Researcher: This site asks a binder to cover greasy helical surface while also satisfying a run of acidic side chains beside it. The target is a Halobacillus protein annotated as containing a replicative helicase inhibitor G39P N-terminal domain, and the binder is a nanobody, numbered sequentially along its chain.

Target: MKYDEAVEVLETMEELFNGKFKITKRKLDVFVPELERMAFIPVMEKLFDYAVVHPFPPTLSDIAVYEPKPNDHLEKMRQWDEEAAKVPEETKRLFEEKFNELLRKVSK

Starting nanobody: QVQLQESGGGLVQPGGSLRLSCAASGSIFGRTWMGWYRQAPGKQREPVAISFSRGVTAYAEPVKGRFTISRDNAQNKVYLQMNSLKPEDTAVYYCWLFILSQRTDSWGQGTQVTVSS

This is the structural model for those sequences.
Amino acid sequence: MKYDEAVEVLETMEELFNGKFKITKRKLDVFVPELERMAFIPVMEKLFDYAVVHPFPPTLSDIAVYEPKPNDHLEKMRQWDEEAAKVPEETKRLFEEKFNELLRKVSK
Amino acid sequence: QVQLQESGGGLVQPGGSLRLSCAASGSIFGRTWMGWYRQAPGKQREPVAISFSRGVTAYAEPVKGRFTISRDNAQNKVYLQMNSLKPEDTAVYYCWLFILSQRTDSWGQGTQVTVSS
């Protein structure tokens, strides 16, 4: 995810865990580089799912969903195509439905 | 109490454009998300676009590249610029606001968008 998206995640944590999580320069320096390796929407979904049942802030590992590296050489891209062929279409649709489901849960 | 008022819906030809507006009023504290949902006849309400509190945005796949969400945090307004409209975009469009600290949402009454020849 991009820098502004990483900051959005941290600000969301600050609001959801008001009084138990506060953004500092040190947290930005530590958390943002790792968040930039993650996928924004899936992390936001995990953060909301976590916050429903936990009164204390998560660790990054509790909400992490990493993106594939975009700078892989052609051989790695071929390997990913073979692995992607093993991933069912339902699993790919479930990622999209999970974003919709998250929004419906917060709507209720 | 929060109230949402949509405007800007209407009838447009395929390939046309519309701009939806939504004004939020009432007791709004802390960070908010604002966005747009839509409901076509016989279908479930689905998200269209979300504007997070820092101006980070997310779009449903069918509208990416055609729709642009923007907001005015000072006035608690959100906008949806809809370009290259298709008949499949025909729906009632709802404004949505979520207050993060309270974990509460509000909905507008909806505005009809019809894309037809």
């Amino acid at each position: 995810m991009k820098y502004d998206e990483a900051v959005e995640v941290l600000e969301t944590m600050e609001e959801l865990f008001n009084g138990k999580f506060k953004i500092t320069k040190r947290k930005l320096d530590v958390f943002v580089p790792e968040l930039e390796r993650m996928a924004f929407i899936p992390v936001m979904e995990k953060l909301f799912d976590y916050a429903v049942v936990h009164p204390f802030p998560p660790t990054l590992s509790d909400i992490a969903v990493y993106e594939p590296k975009p700078n892989d050489h052609l051989e790695k891209m071929r390997q990913w195509d073979e692995e992607a062929a093993k991933v069912p279409e339902e699993t790919k649709r479930l990622f999209e439905e999970k974003f919709n489901e998250l929004l419906r849960k917060v709507s209720k | 109490q929060v109230q949402l008022q949509e405007s800007g819906g209407g009838l447009v030809q395929p390939g046309g454009s519309l701009r939806l507006s939504c004004a939020a009023s009432g007791s709004i504290f802390g960070r908010t998300w604002m966005g747009w949902y839509r409901q076509a006849p016989g279908k479930q309400r689905e998200p269209v676009a979300i504007s997070f509190s820092r101006g980070v945005t997310a779009y449903a796949e069918p509208v990416k590249g055609r729709f642009t969400i923007s907001r005015d945090n000072a006035q608690n307004k959100v906008y949806l610029q809809m370009n290259s409209l298709k008949p499949e975009d025909t729906a009632v469009y709802y404004c949505w606001l979520f207050i993060l600290s309270q974990r509460t949402d509000s909905w507008g009454q909806g505005t009809q968008v019809t894309v037809s020849s």

Modeller: Every structure and change in binding here is computed, not measured.

Researcher: The first trial changes the binder's CDR3 loop, Phe98 to Leu and Leu100 to Phe. Would that make it better?

Modeller: Probably not; it looks worse. Phe98 rests on the target's Phe48 and Val106, and Leu100 on its Thr12 and Glu15. The variant has no reliable pose, so neither mutation can be singled out. The starting sequence remains the working design.

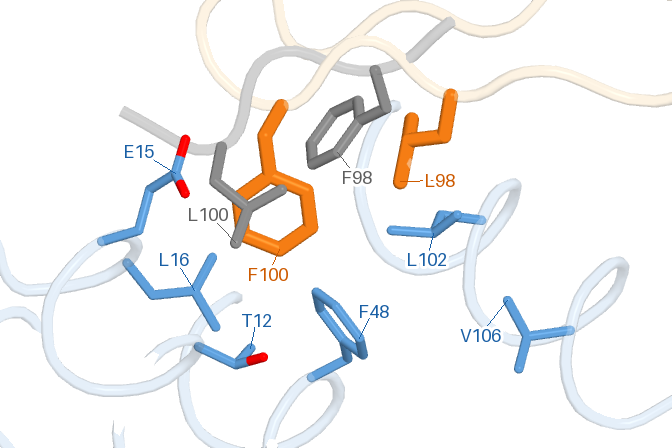
Phe98 to Leu and Leu100 to Phe near the target's Thr12, Glu15, Phe48 and Val106, with old side chains gray, new ones orange and target residues blue. Each close-up shows one of several predicted models, with close polar atoms joined by dashes; the text goes by what most predictions agree on, which may be fewer bonds.

Researcher: Which way does Ile50 to Phe, with Arg103 to Thr, shift affinity?

Modeller: Likely downward. Ile50 in CDR2 touches the target's Phe99, while Arg103 in CDR3 hydrogen-bonds to the backbone of its Leu16 and Ala51. Threonine probably cannot reach that far, but the variant's placement is uncertain and either mutation could be responsible.

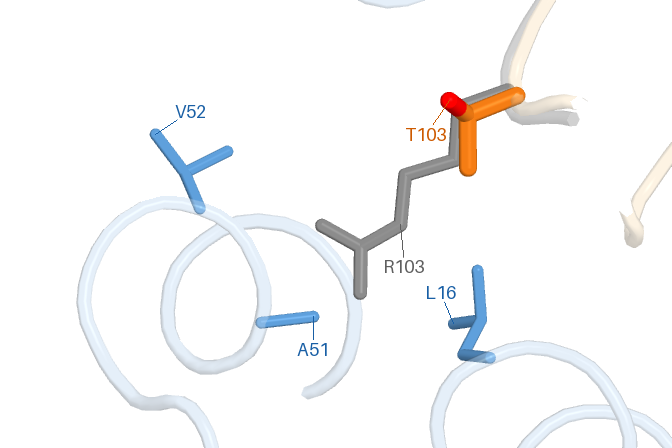
Arg103 to Thr, laid onto the earlier pose, near the target's Leu16 and Ala51.

Researcher: Does Val56 to Ile, with Phe98 to Leu, bind more tightly?

Modeller: Yes, much more tightly in the prediction. In CDR2, Ile56 keeps valine's contacts with the target's Asp4, Glu5 and Phe40 and also reaches Glu8 and Lys108. Leu98 stays on the target's Phe48, trading Val106 for Phe95. Both plausibly improve the fit, though this trial cannot divide the credit. Both enter the working design.

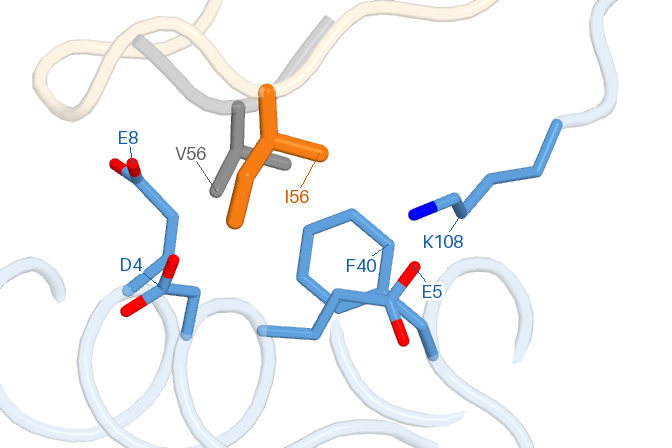
Val56 to Ile beside the target's Asp4, Glu5, Glu8, Phe40 and Lys108.

Researcher: Imagine changing only Leu100 to Asn. How would affinity compare?

Modeller: It is predicted to be far lower. Leucine lies against the target's Thr12, Glu15 and Phe48, and with asparagine no dependable pose emerges. A polar amide is probably a poor substitute for hydrocarbon there.

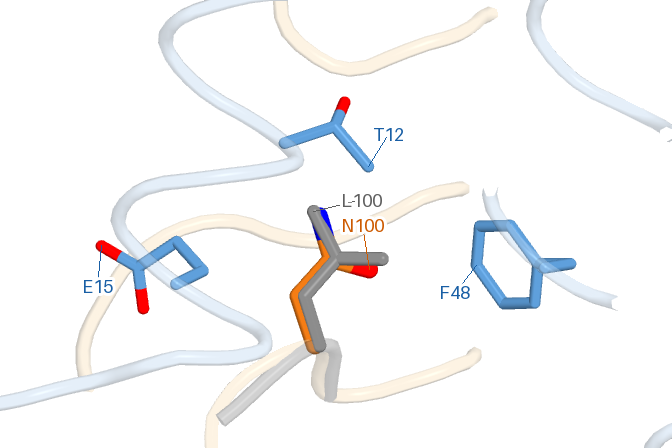
Leu100 to Asn, laid onto the earlier pose, near the target's Thr12, Glu15 and Phe48.

Researcher: Would Gly30 to Lys, in CDR1, help?

Modeller: Probably not; it looks worse. Glycine grazes the target's Glu15, but lysine finds no lasting partner despite its complementary charge. Packing rearranges elsewhere, and the binder's Leu100 loses the target's Thr12. Glycine's flexibility may matter to this loop.

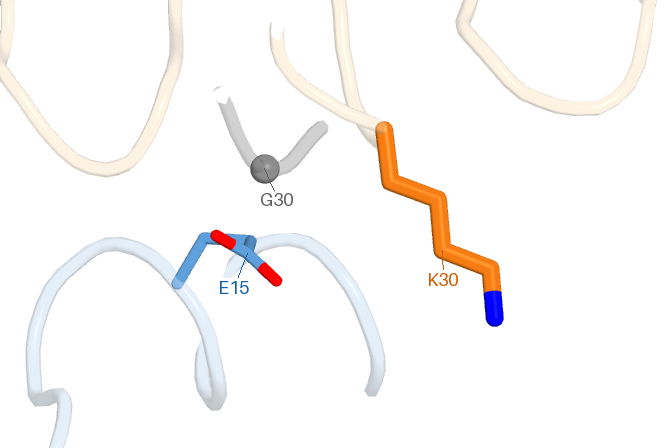
Gly30 to Lys near the target's Glu15.

Researcher: Which direction do you predict for Trp33 to His with Ala58 to Ser?

Modeller: Steeply downward. Trp33 in CDR1 hydrogen-bonds to the target's Glu8 and covers Thr12, Met44, Phe48 and Phe99. Ala58 in CDR2 touches its Val106. Both replacements are more polar and may give up hydrophobic packing, but the variant cannot be placed with confidence.

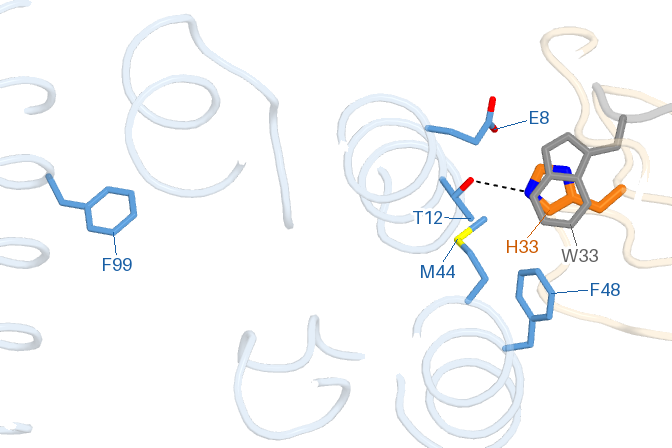
Trp33 to His near the target's Glu8, Thr12, Met44, Phe48 and Phe99.

Researcher: Is binding tighter with Phe52 to Glu?

Modeller: No, it is expected to be much weaker. This CDR2 ring sits against the target's Glu8, Phe40 and Ile41. The variant has no trustworthy pose, but a carboxylate there would presumably be both poorly solvated and repelled by Glu8.

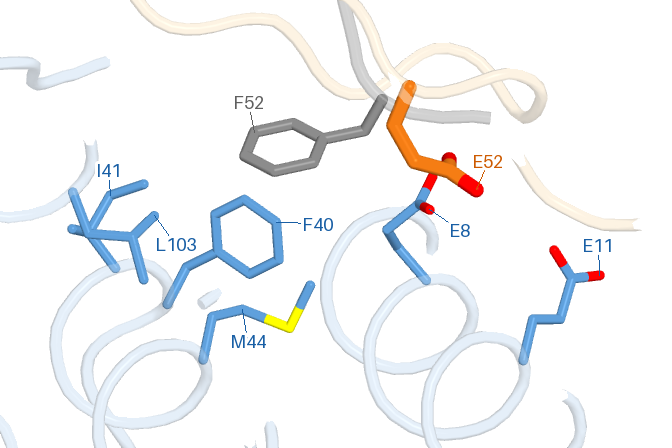
Phe52 to Glu, laid onto the earlier pose, near the target's Glu8, Phe40 and Ile41.

Researcher: Suppose the only difference is Asp105 to Leu, in CDR3. How does that compare?

Modeller: Predicted affinity is higher. Aspartate only brushes the target's Lys98, whereas leucine settles against its Leu103 and Val106. Replacing a little-used charge with hydrocarbon seems to suit this nonpolar patch. Leu105 joins the working design.

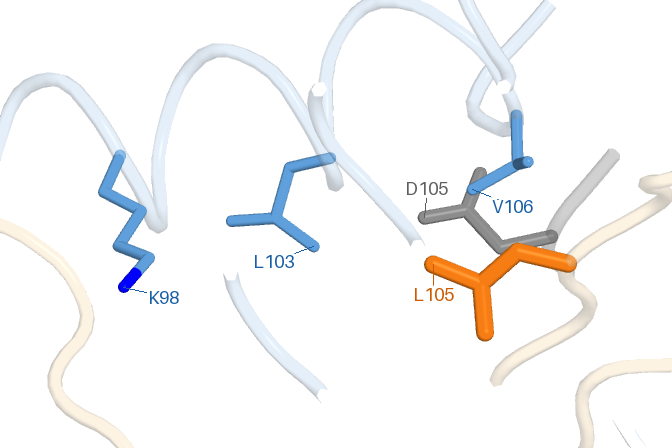
Asp105 to Leu near the target's Lys98, Leu103 and Val106.

Researcher: Would Trp33 to Met with Arg103 to Val improve it?

Modeller: Probably not; it looks far worse. Of tryptophan's target partners, methionine keeps only Phe48, losing Thr12, Met44 and the hydrogen bond to Glu8. Valine loses arginine's bonds to the target backbone and hardly reaches Leu16. The binder shifts, and either loss could account for the drop.

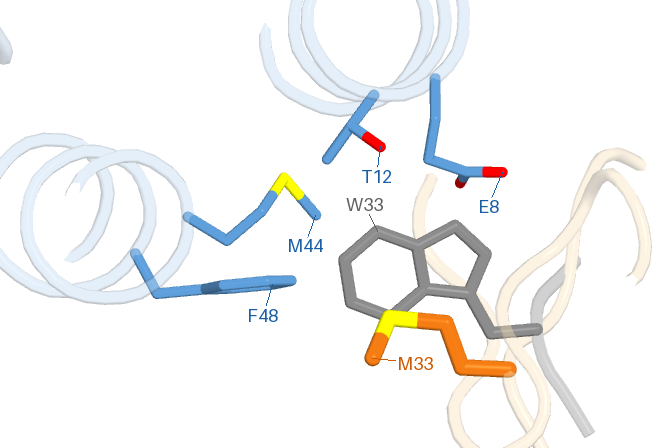
Trp33 to Met near the target's Glu8, Thr12, Met44 and Phe48.

Researcher: Which way does Leu100 to Ile move affinity?

Modeller: Likely downward. Isoleucine keeps the target's Glu15 and adds Leu16, so the contacts don't explain it. Branching closer to the backbone may suit the loop less well.

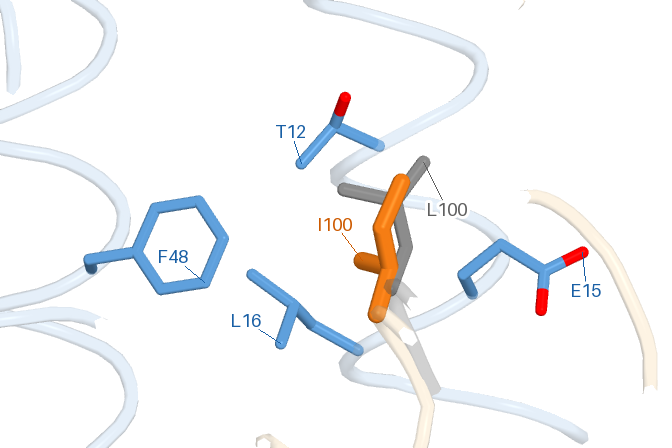
Leu100 to Ile near the target's Thr12, Glu15, Leu16 and Phe48.

Researcher: Does Leu100 to Met bind more tightly than the working design?

Modeller: No, modelled binding is weaker. Methionine adds the target's Thr12, Leu16 and Phe48 to Glu15, but the pose moves and the binder's framework Pro47 leaves the target's Phe99. With asparagine and isoleucine also faring worse, I infer that leucine's particular shape matters.

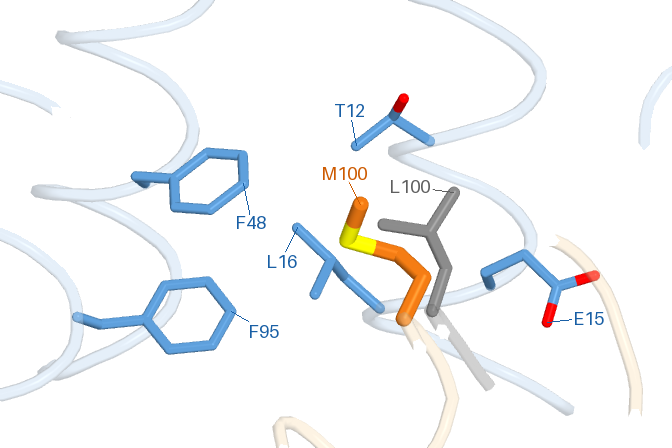
Leu100 to Met near the target's Thr12, Glu15, Leu16 and Phe48.

Researcher: Imagine reverting Ile56 to Val. How would that compare?

Modeller: Predicted affinity is far lower. Valine still touches the target's Asp4, Glu5 and Phe40 but misses Glu8, and the binder's Arg54 loses its salt bridge to Asp4. This isolates position 56, and suggests that its extra carbon contributes substantially to the earlier paired gain.

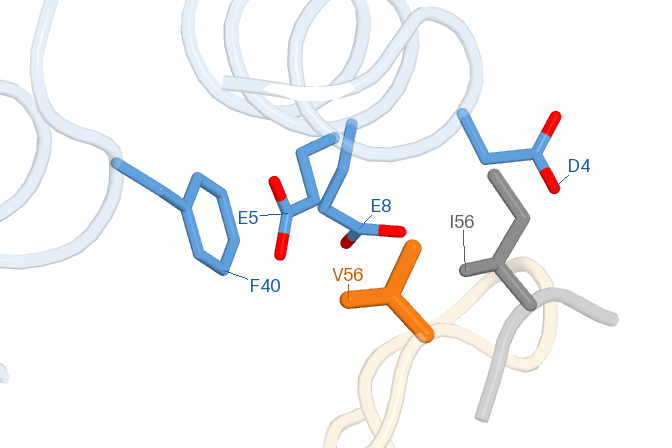
Ile56 to Val beside the target's Asp4, Glu5, Glu8 and Phe40.

Researcher: Would Ile56 to Ser with Leu98 to Phe be an improvement?

Modeller: Probably not; it looks much worse. Serine retains only the target's Phe40, Phe98 keeps its Phe48 but loses Val106, and the binder moves. That fits a need for bulk at 56, though the two effects are not separated.

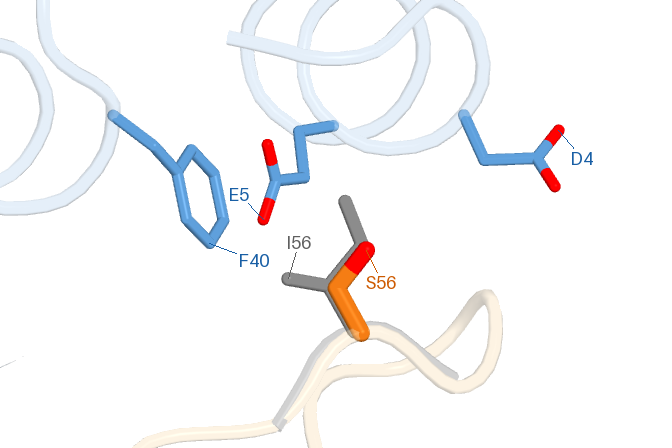
Ile56 to Ser, with the old binder laid onto the new pose, near the target's Asp4, Glu5 and Phe40.

Researcher: What direction do you expect for Arg103 to Tyr?

Modeller: Affinity likely drops. Tyrosine packs against the target's Leu16 and Ala51 and keeps the hydrogen bond to the Leu16 backbone, but loses the one to Ala51, and the pose shifts. Arginine's guanidinium can probably bridge backbone carbonyls in a way a hydroxyl cannot.

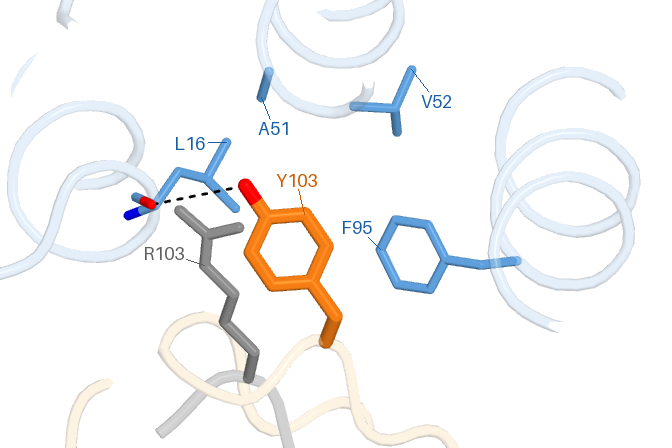
Arg103 to Tyr near the target's Leu16, Ala51 and Val52.

Researcher: Does Ser53 to Glu, in CDR2, tighten binding?

Modeller: No, it is predicted to weaken greatly. The backbone hydrogen bond to the target's Glu8 survives, but serine's side-chain bond goes. The binder shifts, and its Arg31 trades salt bridges to Glu14 and Glu15 for one to Glu8. Repulsion from this acidic helix is a plausible cause.

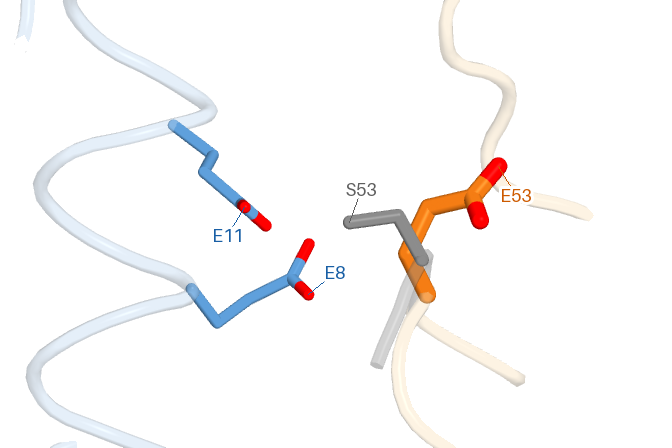
Ser53 to Glu near the target's Glu8 and Glu11.

Researcher: Picture Arg31 to Tyr together with Ser53 to Gln. How does affinity compare?

Modeller: It is computed to be much lower. Arg31 in CDR1 forms salt bridges with the target's Glu11, Glu14 and Glu15, where tyrosine offers only packing and hydrogen bonds. Glutamine, though neutral, also loses serine's side-chain bond to Glu8. Both losses may contribute.

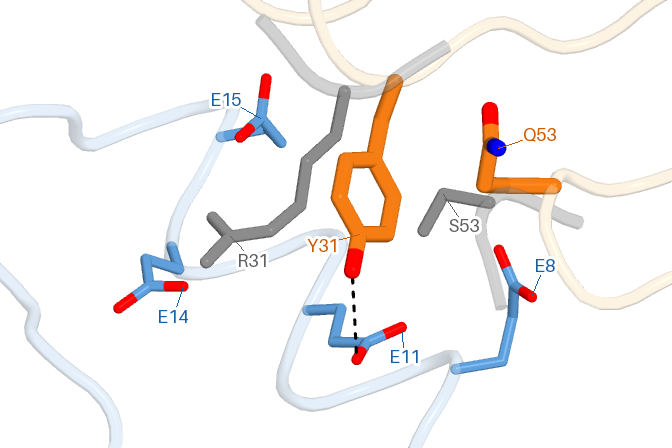
Arg31 to Tyr and Ser53 to Gln near the target's Glu8, Glu11, Glu14 and Glu15.

Researcher: Would Thr104 to Tyr, in CDR3, make a better binder?

Modeller: Probably not; it looks about the same. Threonine scarcely meets the target's Val106, and tyrosine makes no persistent contact. The pose shifts, with packing gained and lost elsewhere, and the working design keeps threonine.

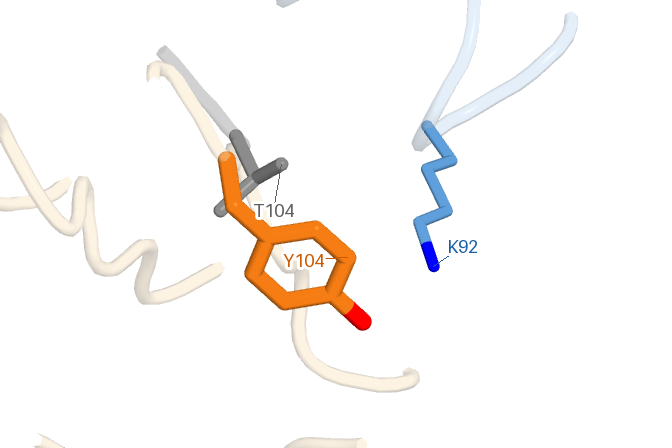
Thr104 to Tyr, with the old binder laid onto the new pose, and the target's Lys92.

Researcher: Which way does Arg31 to Ser shift affinity?

Modeller: Likely downward. Serine touches the target's Glu15 but gives up the salt bridges to Glu11, Glu14 and Glu15, and the binder moves. As a lone mutation, it supports the value of a long, positive side chain here.

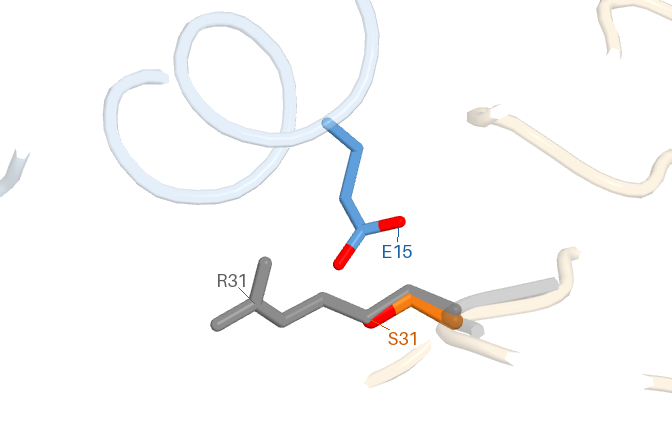
Arg31 to Ser, with the old binder laid onto the new pose, near the target's Glu15.

Researcher: Does Ser101 to Arg, in CDR3, bind more tightly?

Modeller: Yes, in the prediction it does. Serine skims the target's Glu15, while arginine forms a salt bridge with it and also lies against Asn18. The binder's Leu100 gains the target's Phe48, although its Leu105 leaves the target's Leu103. Unlike lysine at 30, this charge reaches a partner, which probably explains the gain. Arg101 is kept.

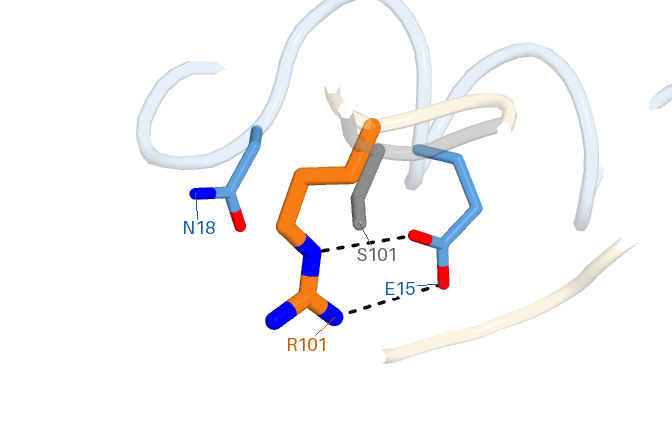
Ser101 to Arg beside the target's Glu15 and Asn18.

Researcher: Where does that leave the design?

Modeller: The best design overall carries Val56 to Ile, Phe98 to Leu, Ser101 to Arg and Asp105 to Leu. It is predicted to bind far better than the start, with a confidently modelled interface.

Final nanobody: QVQLQESGGGLVQPGGSLRLSCAASGSIFGRTWMGWYRQAPGKQREPVAISFSRGITAYAEPVKGRFTISRDNAQNKVYLQMNSLKPEDTAVYYCWLLILRQRTLSWGQGTQVTVSS

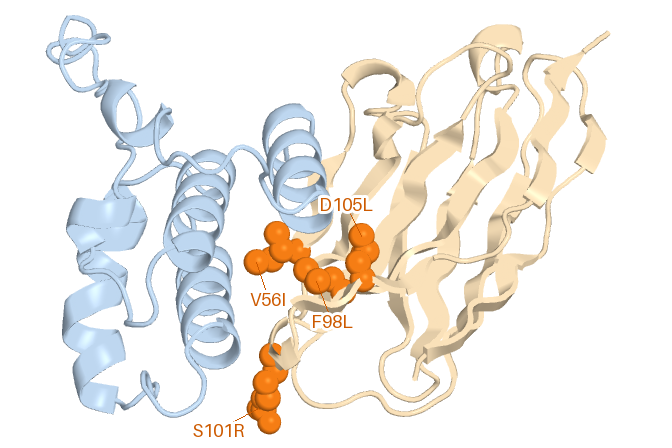
The final complex, target pale blue and binder pale orange, with side chains that differ from the start as orange spheres.

Researcher: So what does this target want from a binder?

Modeller: Along its acidic helix, the predictions favor well-placed positive charge and hydrogen-bond donors. The binder's Arg31, Arg54 and Arg101 pair with the target's Asp4, Glu11, Glu14 and Glu15, and the small Ser53 bonds to Glu8. The binder's Arg103 supplies donors to the target backbone at Leu16 and Ala51.

Over the nonpolar surface, they favor closely fitted hydrophobic side chains. The binder's Phe52 and Ile56 meet the target's Phe40, while Trp33, Leu98 and Leu100 gather around its Phe48, though Trp33 and Leu98 are only ever changed in pairs. Leucine is also preferred to aspartate at binder position 105.

They disfavor acids at binder positions 52 and 53, smaller side chains at 56, and replacing Arg31, Arg103 or Leu100 with any of the residues tried. Extra charge or bulk brings no predicted benefit where it finds no partner, and even added contacts can accompany a poorer fit.